Designing a minibinder against a DUF2190 family protein

A phenylalanine sits in a loop of our target, a DUF2190 family protein, offering its ring to a partner. The same site includes the edge of a beta strand and a helical stretch that mixes acidic and nonpolar side chains. Every structure and binding verdict here is computed, not measured.

The target sequence is: MPQPKFKGNVSSAGDFELDALTGEAIYQRVAAVQNIRTRFTIAQVNAGATLLSAVPGFKYRMVGCRAIAVGGAAGAVTTIDVLATQSASSVKLVAYAQASATQSTLLRDGASGGTILADGASYVANDANTAITVGKTGSSITTATHIDISFDYVVEPA

Our starting minibinder, 92 residues long, is: SIELVLKEDIEVDLKGGKEIKIRVRVYEERDEKTGDSTYYILIYVEVFDKDGEVIMEQNLNLKRKEKKEAIEEARKIAENTLRNIVRNQLNN

Computed backbone of the complex, before any changes:
Amino acid sequence: MPQPKFKGNVSSAGDFELDALTGEAIYQRVAAVQNIRTRFTIAQVNAGATLLSAVPGFKYRMVGCRAIAVGGAAGAVTTIDVLATQSASSVKLVAYAQASATQSTLLRDGASGGTILADGASYVANDANTAITVGKTGSSITTATHIDISFDYVVEPA
Amino acid sequence: SIELVLKEDIEVDLKGGKEIKIRVRVYEERDEKTGDSTYYILIYVEVFDKDGEVIMEQNLNLKRKEKKEAIEEARKIAENTLRNIVRNQLNN
Repeated sequence: MPQPKFKGNVSSAGDFELDALTGEAIYQRVAAVQNIRTRFTIAQVNAGATLLSAVPGFKYRMVGCRAIAVGGAAGAVTTIDVLATQSASSVKLVAYAQASATQSTLLRDGASGGTILADGASYVANDANTAITVGKTGSSITTATHIDISFDYVVEPA
Repeated sequence: SIELVLKEDIEVDLKGGKEIKIRVRVYEERDEKTGDSTYYILIYVEVFDKDGEVIMEQNLNLKRKEKKEAIEEARKIAENTLRNIVRNQLNN
């Protein structure tokens, strides 16, 4: 049977799995930890960009977040931030320190160079119908070409 | 029982050779004992750069109790996701 051809190197197996899911598999996917992976340009991060769009009636609970500076170190910035709204306030779920964001170094929430909120507050759900965004604190990111973000989350009803 | 009640695919070519693919599915699961239905919104997103490398990949999976709400929300999420991707790429 001929395989569909896609532009690029992406496997089509994921698309076809969506058409043939069983009830148990569908339930597991909705209840499970979900992931978004995005390669942001430094322009996108410096300007502020949406990682996860707001969904009415739902909130996001971060389970984990990893970042990599690509094409160079992060440079002049103070922190690269993953931001949420909690209790009507913008908070930094993770703030990745510039000094730790060397080229291709894997940074993660809660490790050195990946500061999270005190007392586990980074793992509390955001306000319903609010986005998860990425941005920076301090000067603009200069040397790296991209920041890769991989964000693990659970979707919860409000 | 499980029935696919929405199947929509969005494929958009962007300037600079990037491509967006968004797959939207809504499944109805009917509980045969109660007759109640639950609707599962499954959304899969890929964005490719000019060289065909994946630069964004996302699964977003939700559930709702009402069919009309699930279908409308699935479409709205897909539209908002597309809009956000395009906006992010304009800051490129």

That phenylalanine is target F58. The binder's fourth strand reaches it after pairing with the target backbone at N35, R37 and R39. The other strands face the target's helical stretch, and the binder's helix runs past target T50. We build each variant on the best so far, the working design, and compare the two. Substitutions are always in the binder.

We begin with I71D/R75F, in a loop and the helix, where neither original residue keeps contact with the target. Predicted affinity rises, and we keep both. The new residues make no lasting contact either, so the interface does not explain the gain.

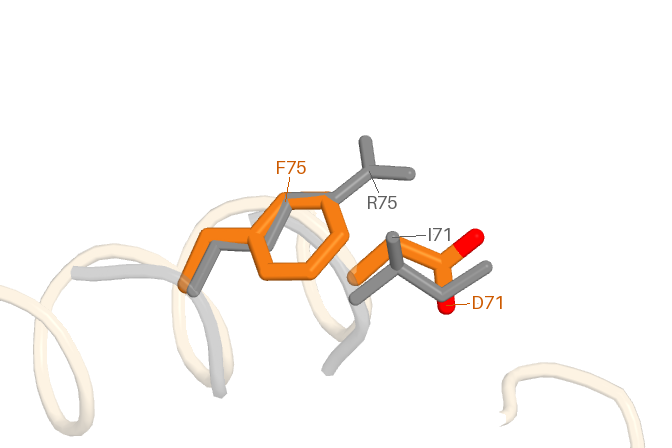
I71D/R75F, with old side chains gray and new ones orange; target residues, blue elsewhere, are too distant to draw. In every panel, a dashed line is a polar contact in that particular model; the discussion ignores those that don't recur across predictions.

Next comes K63A/R83E/N88D. On the fourth strand, K63 grazes target F58. In the helix, R83 has no regular partner, while N88 hydrogen-bonds with target Q44 and T50. This variant is expected to be a far weaker binder. It cannot be placed reliably on the target, and we cannot single out a cause.

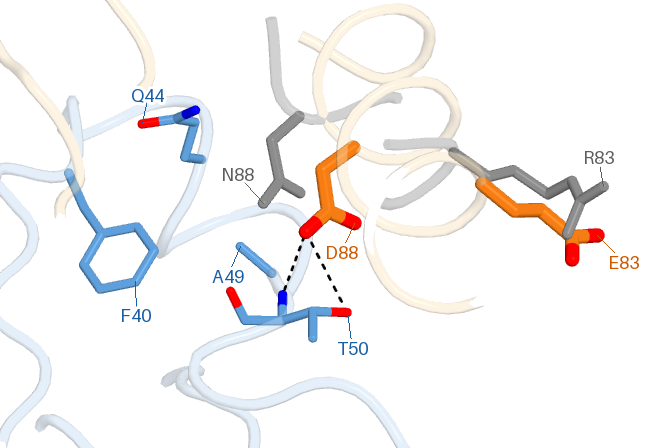
N88D and R83E, with target F40, Q44, A49 and T50.

K63A/R64I/L82V changes that lysine again, along with R64, which lies against target F58 and hydrogen-bonds to the backbone of P56, and L82, a helix residue outside the interface. Predicted affinity rises sharply, and all three join the working design. I64 keeps the F58 contact without the hydrogen bond, A63 skims the ring, and V82 stays clear. Binder Q58 gains a hydrogen bond to target Y153, and binder L62 reaches target V55. A nonpolar neighbor may suit F58 better than a charged one, though no substitution is isolated here.

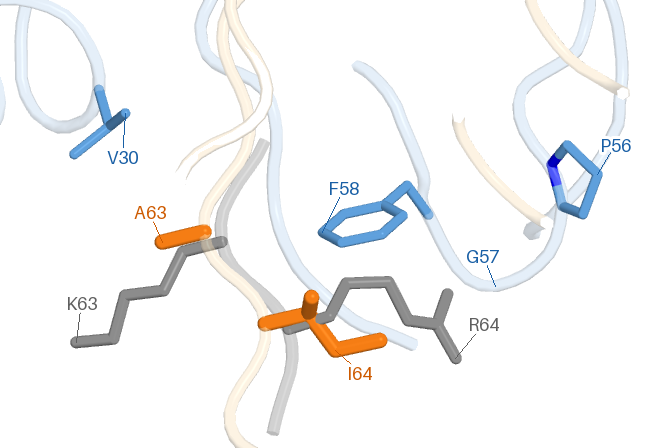
R64I and K63A, with target V30, P56, G57 and F58.

E28R reverses a charge on the second strand, at a position with no steady target contact. It is predicted to diminish binding. The arginine finds no partner either, but binder L4 and L62 lose their contacts with target D19 and V55, suggesting an indirect effect.

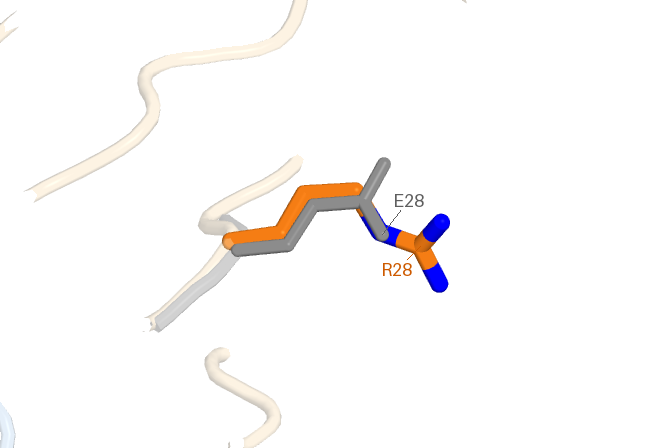
E28R, with no target residue near enough to draw.

Now consider N59V/L62M, on the fourth strand. The backbone of N59 bonds to target N35 and Y153, while L62 nestles among target V55, F58 and V155. Predicted affinity falls steeply, and no dependable binding arrangement emerges. That nonpolar patch may prefer branched leucine to flexible methionine, but the valine could equally be responsible.

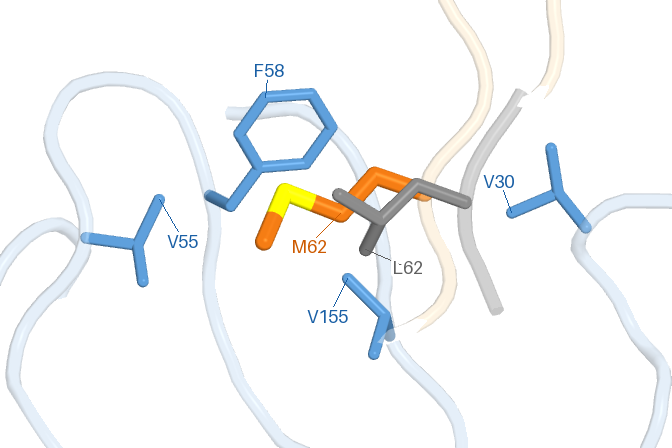
L62M, with target V30, V55, F58 and V155.

L4R replaces a first-strand leucine that rests on target D19. The substitution is predicted to be deleterious. You might expect a salt bridge, but the arginine never settles on the target, and binder Y27 loses hydrogen bonds to the target backbone at D19 and L21. The longer side chain perhaps disturbs the local fit.

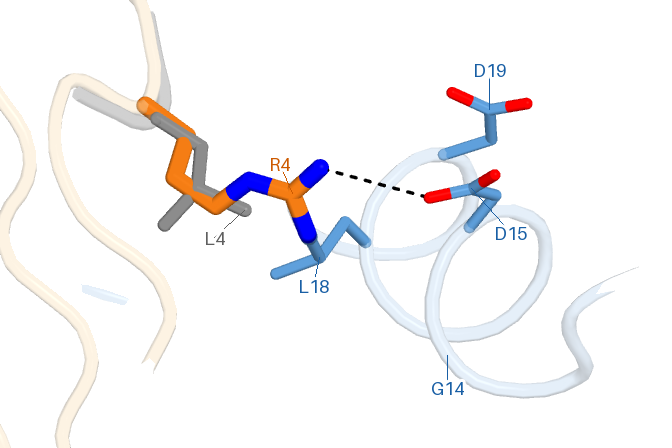
L4R, with target G14, D15, L18 and D19.

Y40R/N61K/N92S spans the interface. Third-strand Y40 covers target I26 and V30, fourth-strand N61 meets target R29, V30 and Q34, and terminal N92 hydrogen-bonds with target Q44 and T50. The variant is inferior by the score. The binder shifts: R40 rests on target Y27, K61 keeps only its backbone bond to target Q34, and S92 hardly reaches target Q44. Long, charged side chains plausibly make poor cover for the nonpolar surface around V30.

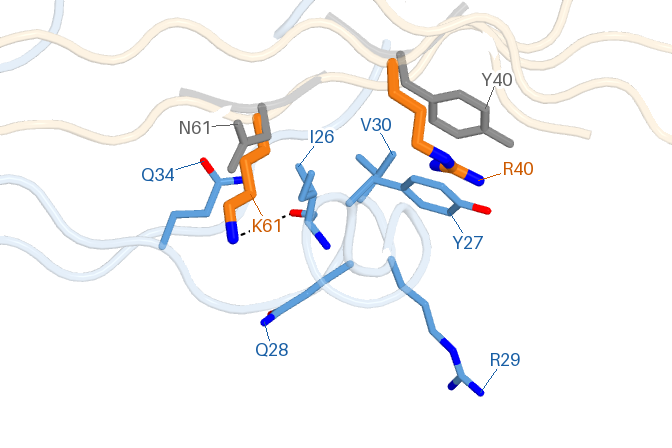
N61K and Y40R, with target I26, Y27, R29, V30 and Q34.

What about N88D alone? In the working design, this helix asparagine now leans on target T50 and hydrogen-bonds to S53. The substitution is predicted to boost binding, and we carry it forward. Aspartate keeps both contacts and may accept the serine's hydrogen bond more strongly. Notice that it earlier belonged to a losing trio, so a group's result need not hold for each member.

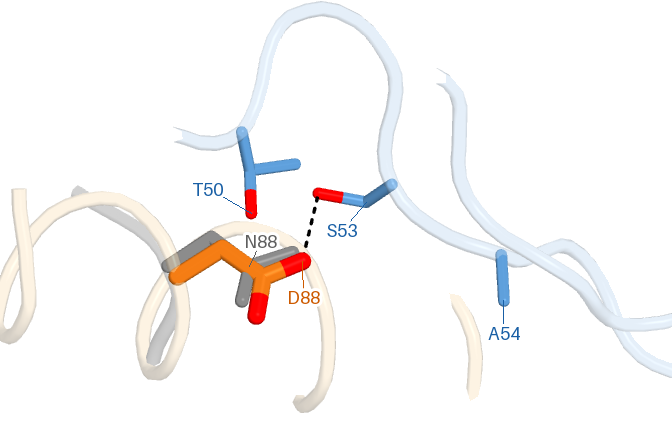
N88D, with target T50, S53 and A54.

F48Y adds a hydroxyl to a third-strand ring that has no lasting hold on the target. It is predicted to be neutral. The tyrosine is similarly unengaged, which probably explains the tie, and we retain phenylalanine.

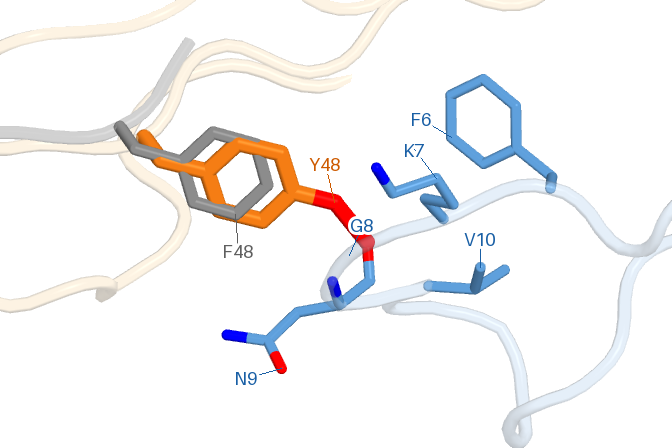
F48Y, with target F6 through V10.

On the same strand, Y44H alters a residue that just brushes target L18. Predicted affinity holds about level. Histidine brushes L18 too, so this marginal contact seems to matter little. Binder N59 loses its backbone pairing with target N35 at no evident cost.

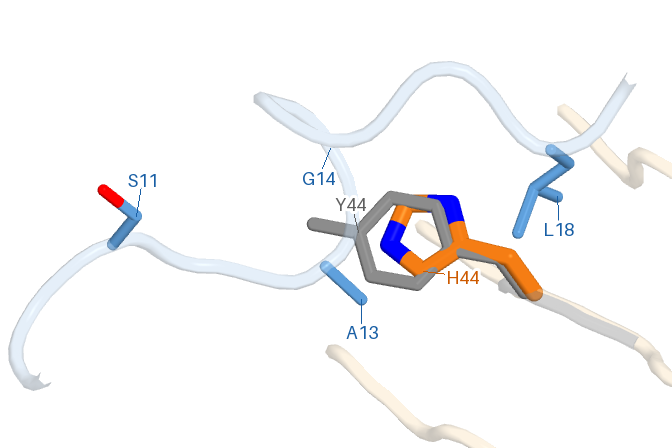
Y44H, with target S11, A13, G14 and L18.

We turn to Y40G/A63P/N84S. Here Y40 lies across target I26, Y27 and V30, A63 touches V30 too, and helix residue N84 bonds to the backbone of target A54. The combination is predicted to be severely deleterious. The binder moves, all three new residues make only glancing contact, and binder K7 and R25 lose their salt bridges to target D19. Glycine removes a broad ring and proline lacks the amide hydrogen used in strand pairing, so either could undermine the sheet.

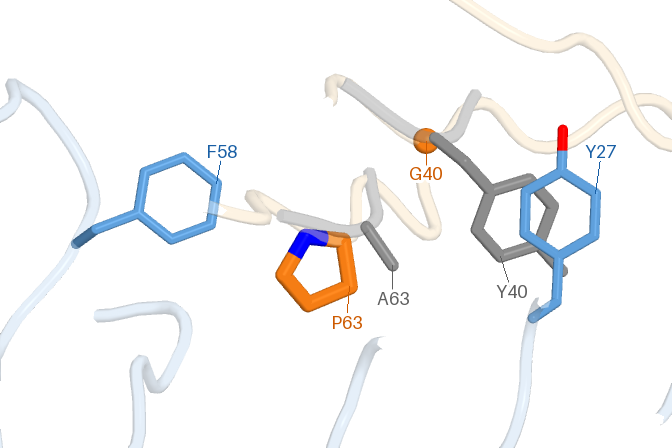
Y40G and A63P, with target Y27 and F58 and the old binder overlaid on the new pose.

K7P/L62E replaces the first-strand lysine that pairs with target D19 and the leucine among target V55, F58 and V155. Predicted affinity falls. P7 loses touch with the target, and E62 retains only F58. Losing a salt bridge and putting charge on a nonpolar patch are both likely costs.

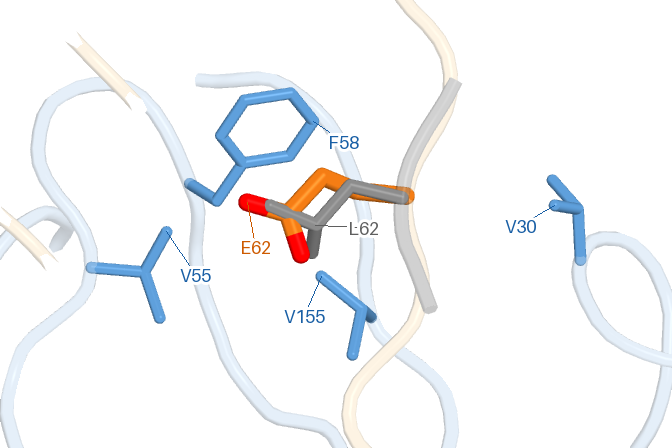
L62E, with target V30, V55, F58 and V155.

I55Q changes a fourth-strand residue whose backbone pairs with target R39. By the score, it is neither superior nor inferior, and isoleucine stays. Glutamine preserves the pairing and also lies against R39. Presumably the backbone does the work here.

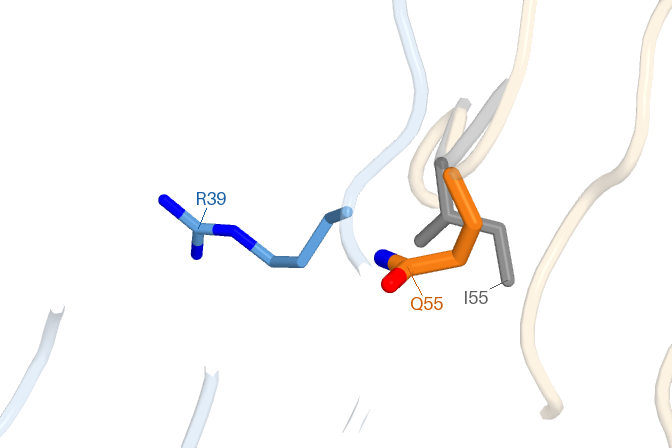
I55Q, with target R39.

F48R/A63V revisits the unengaged phenylalanine and the alanine on target V30. This variant is expected to bind about as well as the working design, and is not adopted. R48 finds no steady partner, while V63 still meets V30, which apparently accepts either small nonpolar side chain.

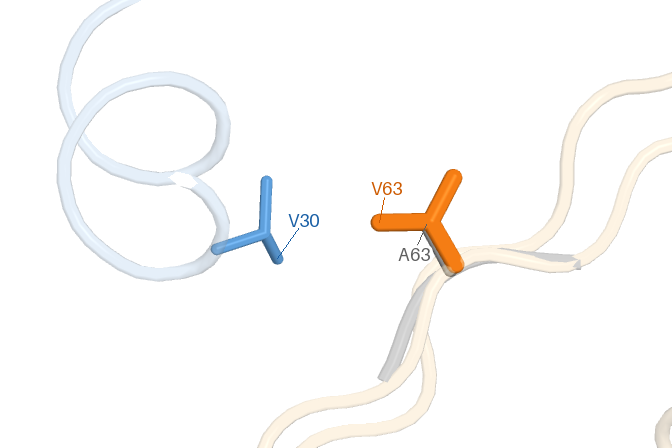
A63V, with target V30.

E19Q/Y44F changes a second-strand glutamate outside the interface and the tyrosine that skims target L18. Predicted affinity is essentially unchanged, so neither is kept. Q19 remains out of contact, and F44 settles against target D15. The tyrosine's hydroxyl appears dispensable.

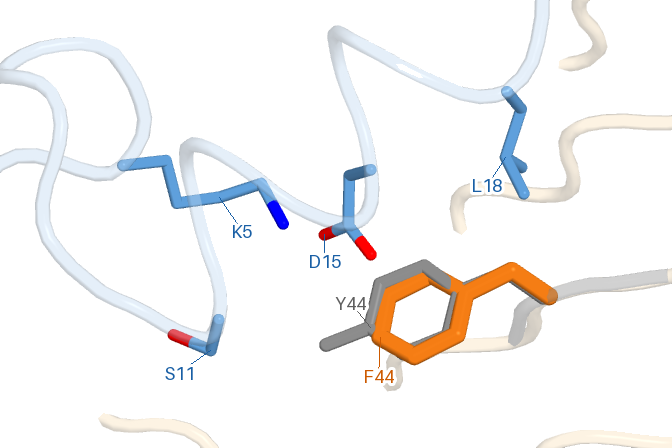
Y44F, with target K5, S11, D15 and L18.

In M56F/N92L, the original fourth-strand methionine rests on target I36 and T38, and the asparagine touches target A49 and bonds with Q44 and T50. The pair is predicted to diminish binding. F56 keeps only I36, and L92 only A49. Binder I55 and E57 also lose their backbone bonds to target R39 and R37. The rigid ring may pry the strands apart, although the lost terminal hydrogen bonds could matter too.

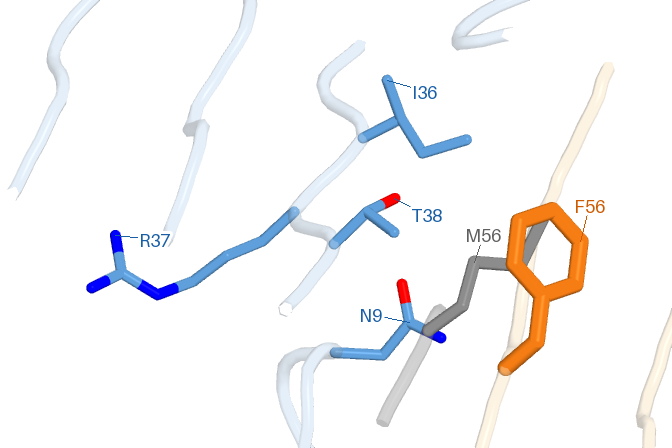
M56F, with target N9, I36, R37 and T38.

The best design overall therefore carries K63A/R64I/I71D/R75F/L82V/N88D. It is expected to be a far stronger binder than the start, and its interface is predicted with confidence.

Its sequence is: SIELVLKEDIEVDLKGGKEIKIRVRVYEERDEKTGDSTYYILIYVEVFDKDGEVIMEQNLNLAIKEKKEADEEAFKIAENTVRNIVRDQLNN

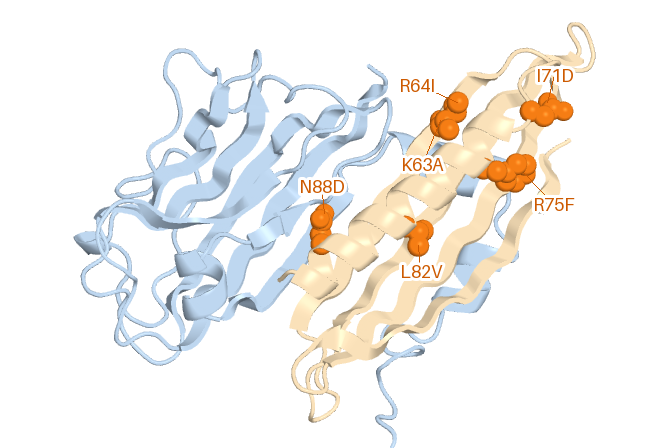
The final complex, with the target pale blue, the binder pale orange and side chains that differ from the start as orange spheres.

So what does this target want? The predictions favor a binder strand, positions 55 to 59, paired with target N35, R37 and R39, with flexible methionine at 56. They favor nonpolar cover for target V30, V55 and F58: leucine at 62, alanine or valine at 63, and isoleucine at 64. Facing the target's helical stretch, the preferred binder keeps aromatic Y40, hydrogen-bonding Y27, and positive K7 and R25 opposite target D19. Near target T50 and S53, it offers polar N84, D88 and N92. Binder positions 44, 48 and 55 tolerate the side chains tried.

The predictions argue against arginine at binder position 4 or 28. Less certainly, because these substitutions come in groups, they discourage removing the ring at 40, adding one at 56, replacing the leucine at 62, or putting proline into the contacting strands.